# Side-chain replacements in a minibinder against a head decoration protein

The binder covered a surface of helix, strand and loop on a head decoration protein from Desulfovibrionaceae, where hydrophobic and aromatic side chains lay alongside charged ones.

Target sequence: MPLEHKIYDAPELLGELLLFEINPAYSRESVTLKTPATSLPMGTLIVENADGTFQAWTPTDTDVAGILLRDVPASPSNTDAPALRRGALVSTFMLKWPADTAEEKKKAALAALETIGIIAR

Starting minibinder, 64 residues: NPPPPAEFWNPEEAFKYSLQEVLKIISEYGGKARKDLKELLKAMDYESKKDPALRKIFLKEVNQ

Computed backbone of the complex, before any changes:
């Protein structure tokens, strides 16, 4: 019997999230997350704030700026993290959504990702 | 002939060499580009319309 609750490590999960990437030098950036109030898993969608920091996307956001490429623990301090910003295909199943996100909002977020060159499959 | 190592790319070089790679992959499928590669190309087209330097690069590469 496989060990379902112990199958996934962080490096293997990134390989499941990222189906195709043109080149990390183009596709990825280090972003500064504004004092993340909760832990944010890899696959969380992010938005850019007016001050150039980033935060987790919520269903009230009309835009999307990328996807986190690692787990980020909650912190009272700004936290740098690698994010996918463009030029890639990702697994829809590996994206992380806020609880009770309406399907219409998920669809709109995926369309916004597509405009910046992140295509969910 | 090959591009310099990616760790030395500035943003314009990153765009240029990534565009070249997308176009190369599309060409290797005999002009039968996969839908996903065409969508990436479309996104790069859109990105380039926001920046005159990137626009010049995009038009040069796609017209070769």
């Amino acid at each position: 019997m496989p060990l379902e609750h112990k199958i996934y490590d962080a490096p293997e999960l990134l390989g499941e999230l990222l189906l195709f990437e043109i080149n990390p030098a183009y596709s990825r950036e280090s972003v500064t997350l504004k004092t993340p109030a909760t832990s944010l898993p890899m696959g969380t969608l992010i938005v850019e704030n007016a001050d150039g920091t980033f935060q987790a996307w919520t269903p009230t956001d009309t835009d999307v700026a990328g996807i986190l490429l690692r787990d980020v623990p909650a912190s009272p301090s700004n936290t740098d993290a690698p994010a996918l910003r463009r030029g890639a295909l990702v697994s829809t199943f590996m994206l992380k959504w806020p609880a009770d996100t309406a399907e219409e909002k998920k669809k709109a977020a995926l369309a916004a990702l597509e405009t910046i060159g992140i295509i969910a499959r | 002939n090959p591009p310099p190592p990616a760790e030395f790319w500035n943003p314009e070089e990153a765009f240029k060499y990534s565009l070249q790679e997308v176009l190369k992959i599309i060409s290797e499928y005999g002009g039968k580009a996969r839908k996903d590669l065409k969508e990436l190309l479309k996104a790069m087209d859109y990105e380039s319309k926001k920046d005159p330097a990137l626009r010049k690069i995009f038009l040069k590469e796609v017209n070769q």

All structures and changes in binding came from computational prediction, and none was measured. Each mutant was compared with the parent sequence, meaning the best design up to that point.

## 1. Y46R

Binder Tyr46, in helix 2, only grazed target Thr115. Y46R was predicted to help binding and was carried forward. Arg46 rested against Thr115 and hydrogen-bonded to the target backbone at Glu114 and Thr115. Its long, flexible side chain probably suited the carbonyl groups exposed near the end of that target helix.

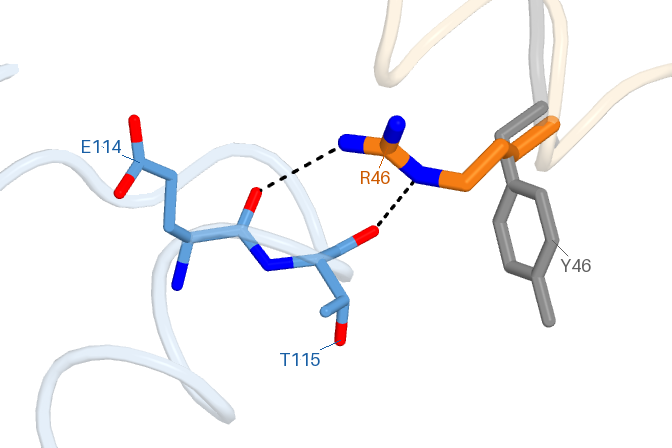
Y46R beside target Glu114 and Thr115, with the old side chain gray, the new one orange and target residues blue. Dashes in these pictures mark polar contacts in a single prediction; a bond that most other predictions lack is treated as absent in the text.

## 2. M44Y

Binder Met44, in helix 2, lay against target Tyr26. Once M44Y was made, the modelled interaction was severely undermined. The binder shifted, placing Tyr44 against target Phe20 and Ile22 and losing contacts with target Ala25 and Leu89. A rigid ring apparently could not fit where flexible methionine had.

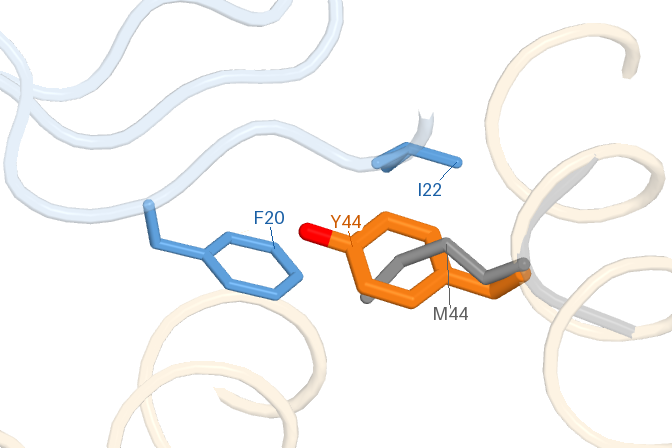
M44Y with target Phe20 and Ile22, the parent binder overlaid on the mutant's pose.

## 3. M44F

M44F replaced the same methionine beside target Tyr26 with a ring lacking the hydroxyl. The predicted complex was far looser than with the parent sequence. The binder could not be placed reliably, and the two results together implicated aromatic bulk more than the hydroxyl.

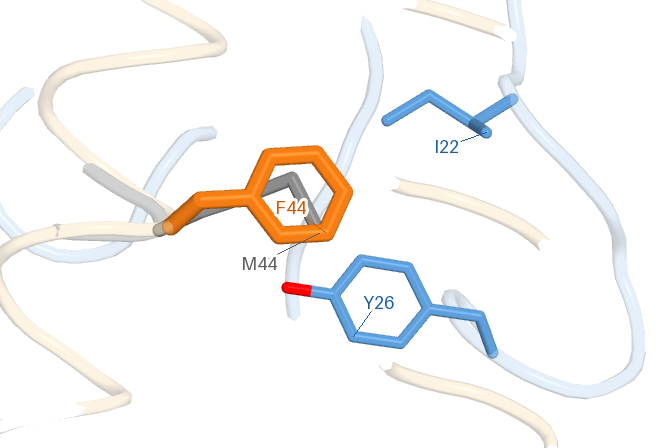
M44F overlaid on the parent pose, with target Ile22 and Tyr26.

## 4. A14R

Binder Ala14, in helix 1, also touched target Tyr26. With A14R, the binder was expected to hold the target much more loosely. No dependable arrangement emerged, possibly because arginine was too large or brought its charge near target Arg86.

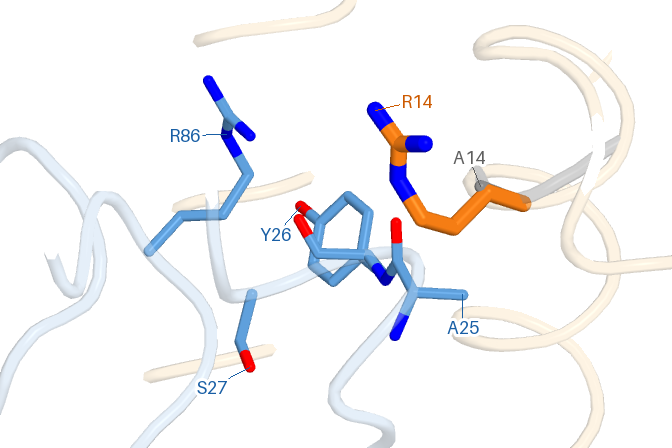
A14R overlaid on the parent pose, with target Ala25, Tyr26 and Arg86.

## 5. A6I

Ala6, in the binder's N-terminal loop, brushed target Asn23 and Ala25. Between A6I and the parent sequence, the predicted advantage lay heavily with the parent. Ile6 nestled against target Asn23, Pro24 and Ala25, while binder Lys32 came near the like-charged target Arg121. Repulsion may have contributed, but the contacts did not readily explain so large a loss.

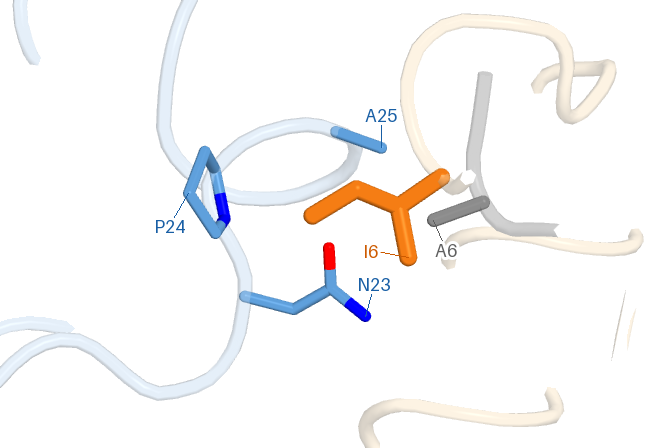
A6I with target Asn23, Pro24 and Ala25.

## 6. E47Y

Binder Glu47, in helix 2, lay against target Tyr26, hydrogen-bonded to it and formed a salt bridge with target Arg86. E47Y greatly hurt computed binding. The binder's position became uncertain, plausibly because bulky, neutral tyrosine could not reproduce the carboxylate's paired interactions.

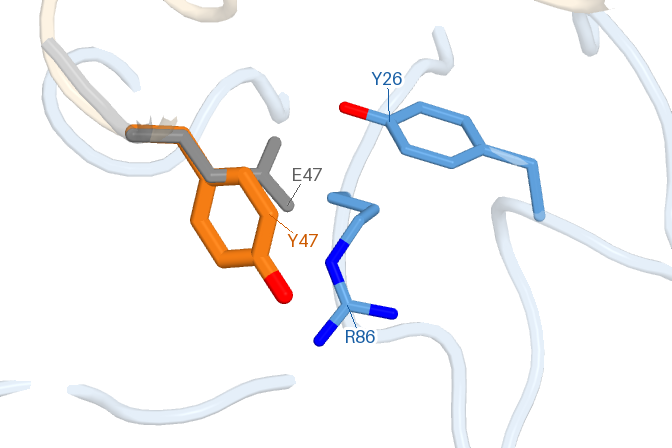
E47Y overlaid on the parent pose, with target Tyr26 and Arg86.

## 7. A43T

Binder Ala43, in helix 2, lightly touched the target from Glu114 to Gly117. With A43T in place, the predicted interaction was sharply weakened. No binding mode was well defined, suggesting too little room for a branched, polar side chain.

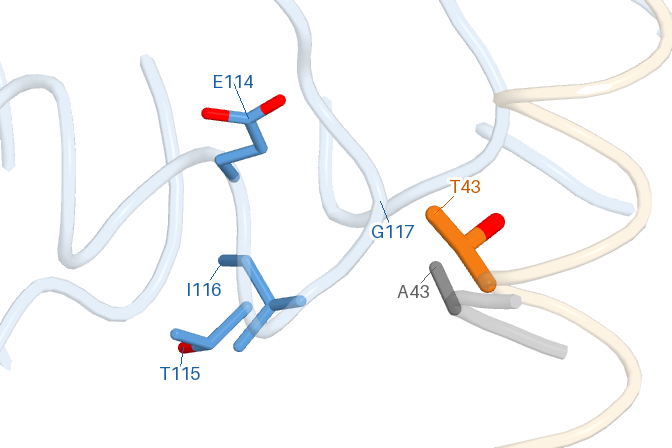
A43T with target Glu114 through Gly117.

## 8. E39I

Binder Glu39, in helix 2, contacted target Ile119 but sat near the negative charge of target Glu114. The complex bearing E39I was predicted to be tighter, and Y46R/E39I became the parent sequence. Ile39 touched both residues, and binder Ala43 settled against target Ile116, although some contacts lapsed, including the hydrogen bond from binder Arg46 to Glu114. Exchanging charge repulsion for nonpolar packing probably outweighed those losses.

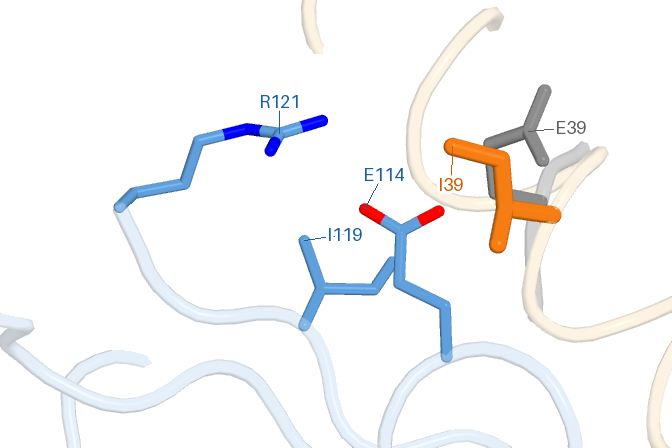
E39I with target Glu114, Ile119 and Arg121.

## 9. A14L

A14L put an uncharged side chain where binder Ala14 met target Tyr26. This mutant was modelled as binding far more loosely. Like A14R, it lacked a reliable placement, which pointed to size as the shared problem.

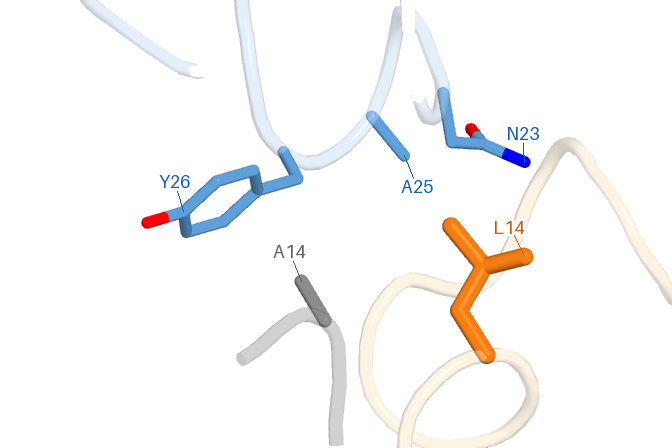
A14L overlaid on the parent pose, with target Asn23, Ala25 and Tyr26.

## 10. Y29M

Tyr29, in the loop between the binder's helices, had no consistent target contact. Y29M and the parent sequence roughly tied in predicted binding, so the parent was retained. Met29 found no steady partner either, suggesting a peripheral position.

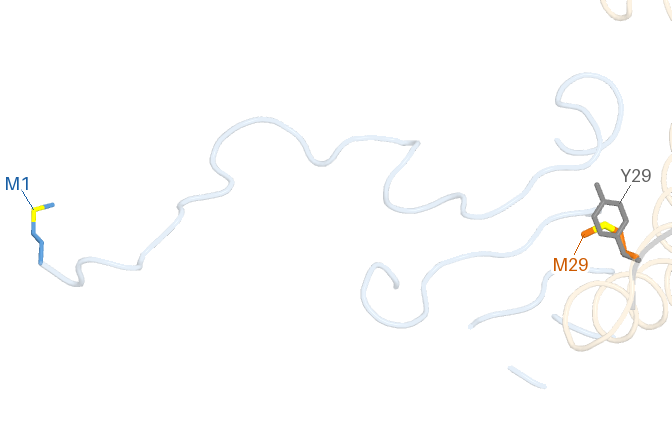
Y29M with target Met1.

## 11. K32Y

Binder Lys32, in helix 2, sat near the positive charge of target Arg121. K32Y neither helped nor hurt computed binding appreciably and was not kept. Tyr32 made no lasting target contact, and the repulsion it removed was presumably minor.

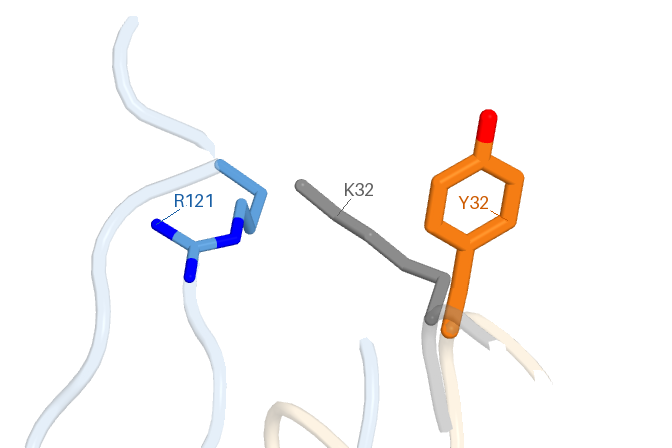
K32Y with target Arg121.

## 12. I25L

Binder Ile25, in helix 1, leaned on target Phe20. Once I25L was made, the predicted interaction was strengthened, and Y46R/E39I/I25L became the parent sequence. Leu25 still met Phe20, while binder Trp9, Ala33 and Asp36 gained contacts with target Ala25, Leu3 and Ile119, respectively. Moving the side chain's branch point may have let the helices seat better.

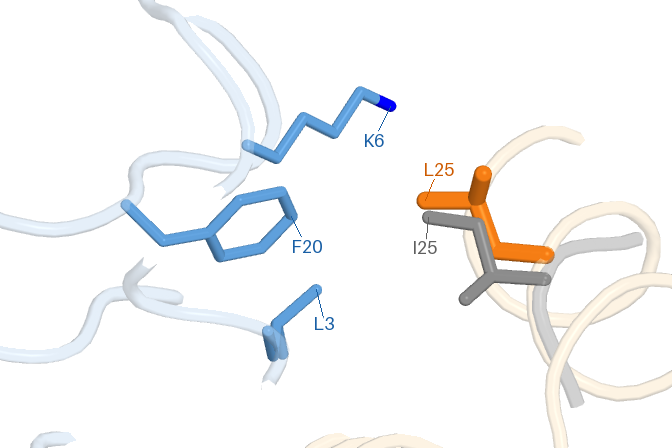
I25L with target Leu3, Lys6 and Phe20.

## 13. S18Y

Binder Ser18, in helix 1, abutted target Tyr26. The complex bearing S18Y was expected to be much looser than with the parent sequence. Tyr18 reached target Phe20 in a shifted pose, while binder Trp9 left target Asn23 and Ala25, and binder Ala14 left Tyr26. The added bulk probably displaced the helix.

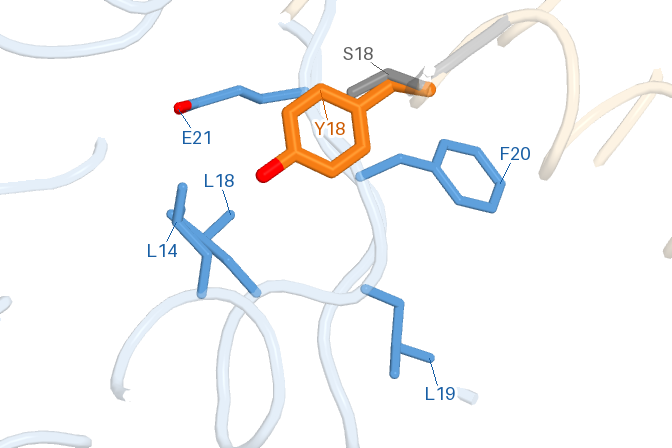
S18Y with target Phe20 and its neighbours, the parent binder overlaid on the mutant's pose.

## 14. S18W

S18W replaced the same serine beside target Tyr26 with a still larger ring. This binder was predicted to hold the target far more weakly. Its placement was unresolved, consistent with limited space at position 18.

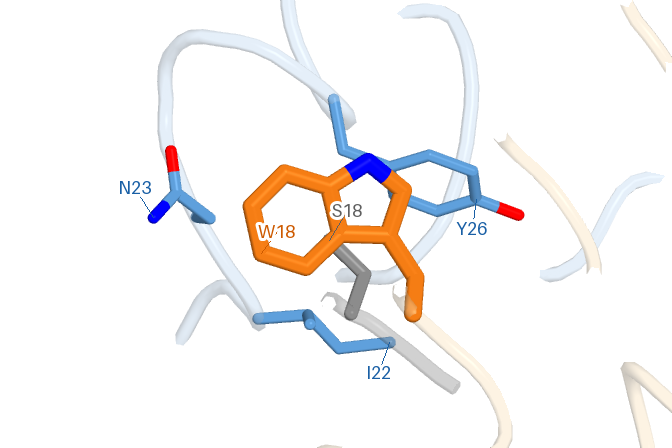
S18W with target Ile22, Asn23 and Tyr26.

## 15. A43L

Binder Ala43 now rested on target Ile116. Against A43L, the parent sequence held a large predicted advantage. The mutant had no trustworthy pose, and since both polar threonine and nonpolar leucine fared badly, crowding was the likely cause.

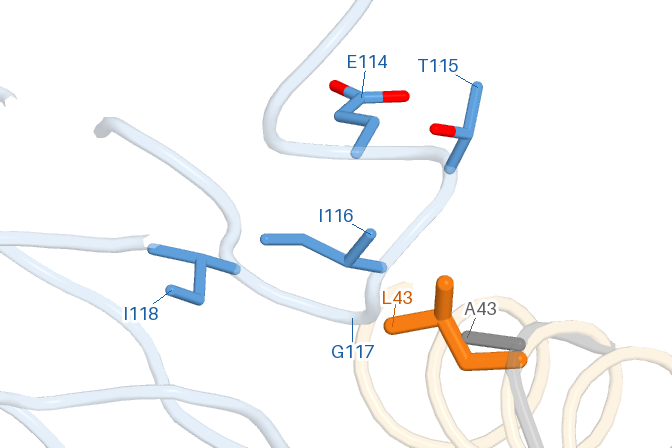
A43L overlaid on the parent pose, with target Glu114 through Ile118.

## 16. L40I

Binder Leu40, in helix 2, sat among target Phe20, Ile22, Gly87, Gly117 and Ile119. L40I left computed binding about the same and was not adopted. Ile40 lost touch with Phe20 and Gly117, but binder Leu37 picked up Phe20, perhaps compensating.

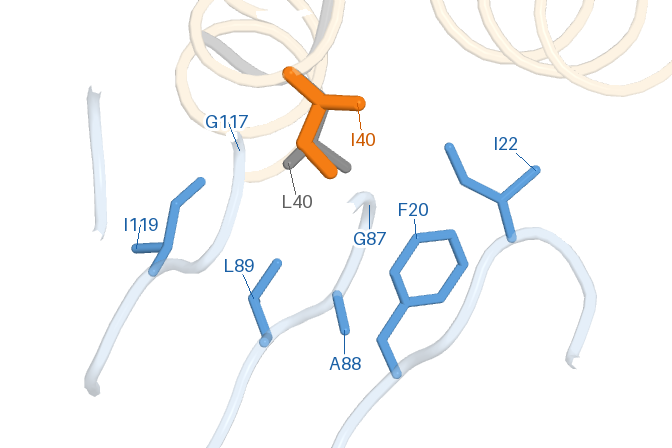
L40I with target Phe20, Ile22, Gly87, Gly117 and Ile119.

## The highest-ranked design

Y46R/E39I/I25L ranked best, with a confidently modelled interface and far better predicted binding than the starting design.

Final sequence: NPPPPAEFWNPEEAFKYSLQEVLKLISEYGGKARKDLKILLKAMDRESKKDPALRKIFLKEVNQ

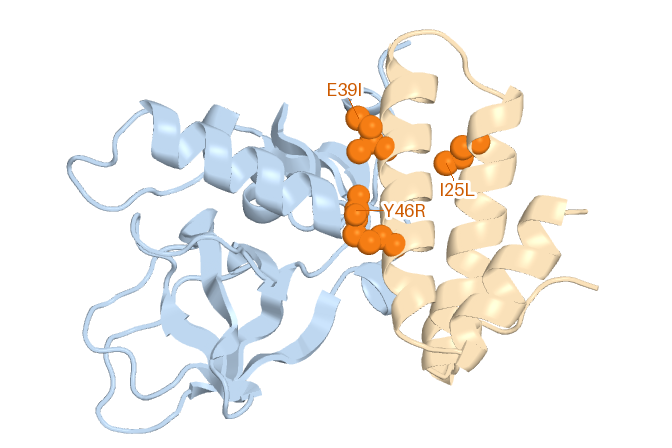
The final complex, with the target pale blue, the binder pale orange and side chains differing from the start as orange spheres.

## What the predictions favored

The predictions favored aliphatic side chains over the patch formed by target Phe20, Ile22 and Ile119. On the binder, that meant leucine over isoleucine at position 25, either one at 40, and isoleucine over glutamate at 39, beside the acidic target Glu114.

Around this patch, they favored polar partners: binder Arg46 for the target backbone at Thr115, and binder Glu47 for target Tyr26 and Arg86. Binder Asp36 formed a salt bridge with target Arg121, and binder Trp9, Phe15 and Val22 added packing, but none of these four was varied. The replacements tried at binder positions 29 and 32 made little difference.

The main thing to avoid was added bulk where the binder closely approached target Tyr26 and Ile116. The predictions favored keeping binder Ala14, Ser18 and Ala43 small and Met44 flexible rather than aromatic, and they likewise preferred alanine to isoleucine at loop position 6.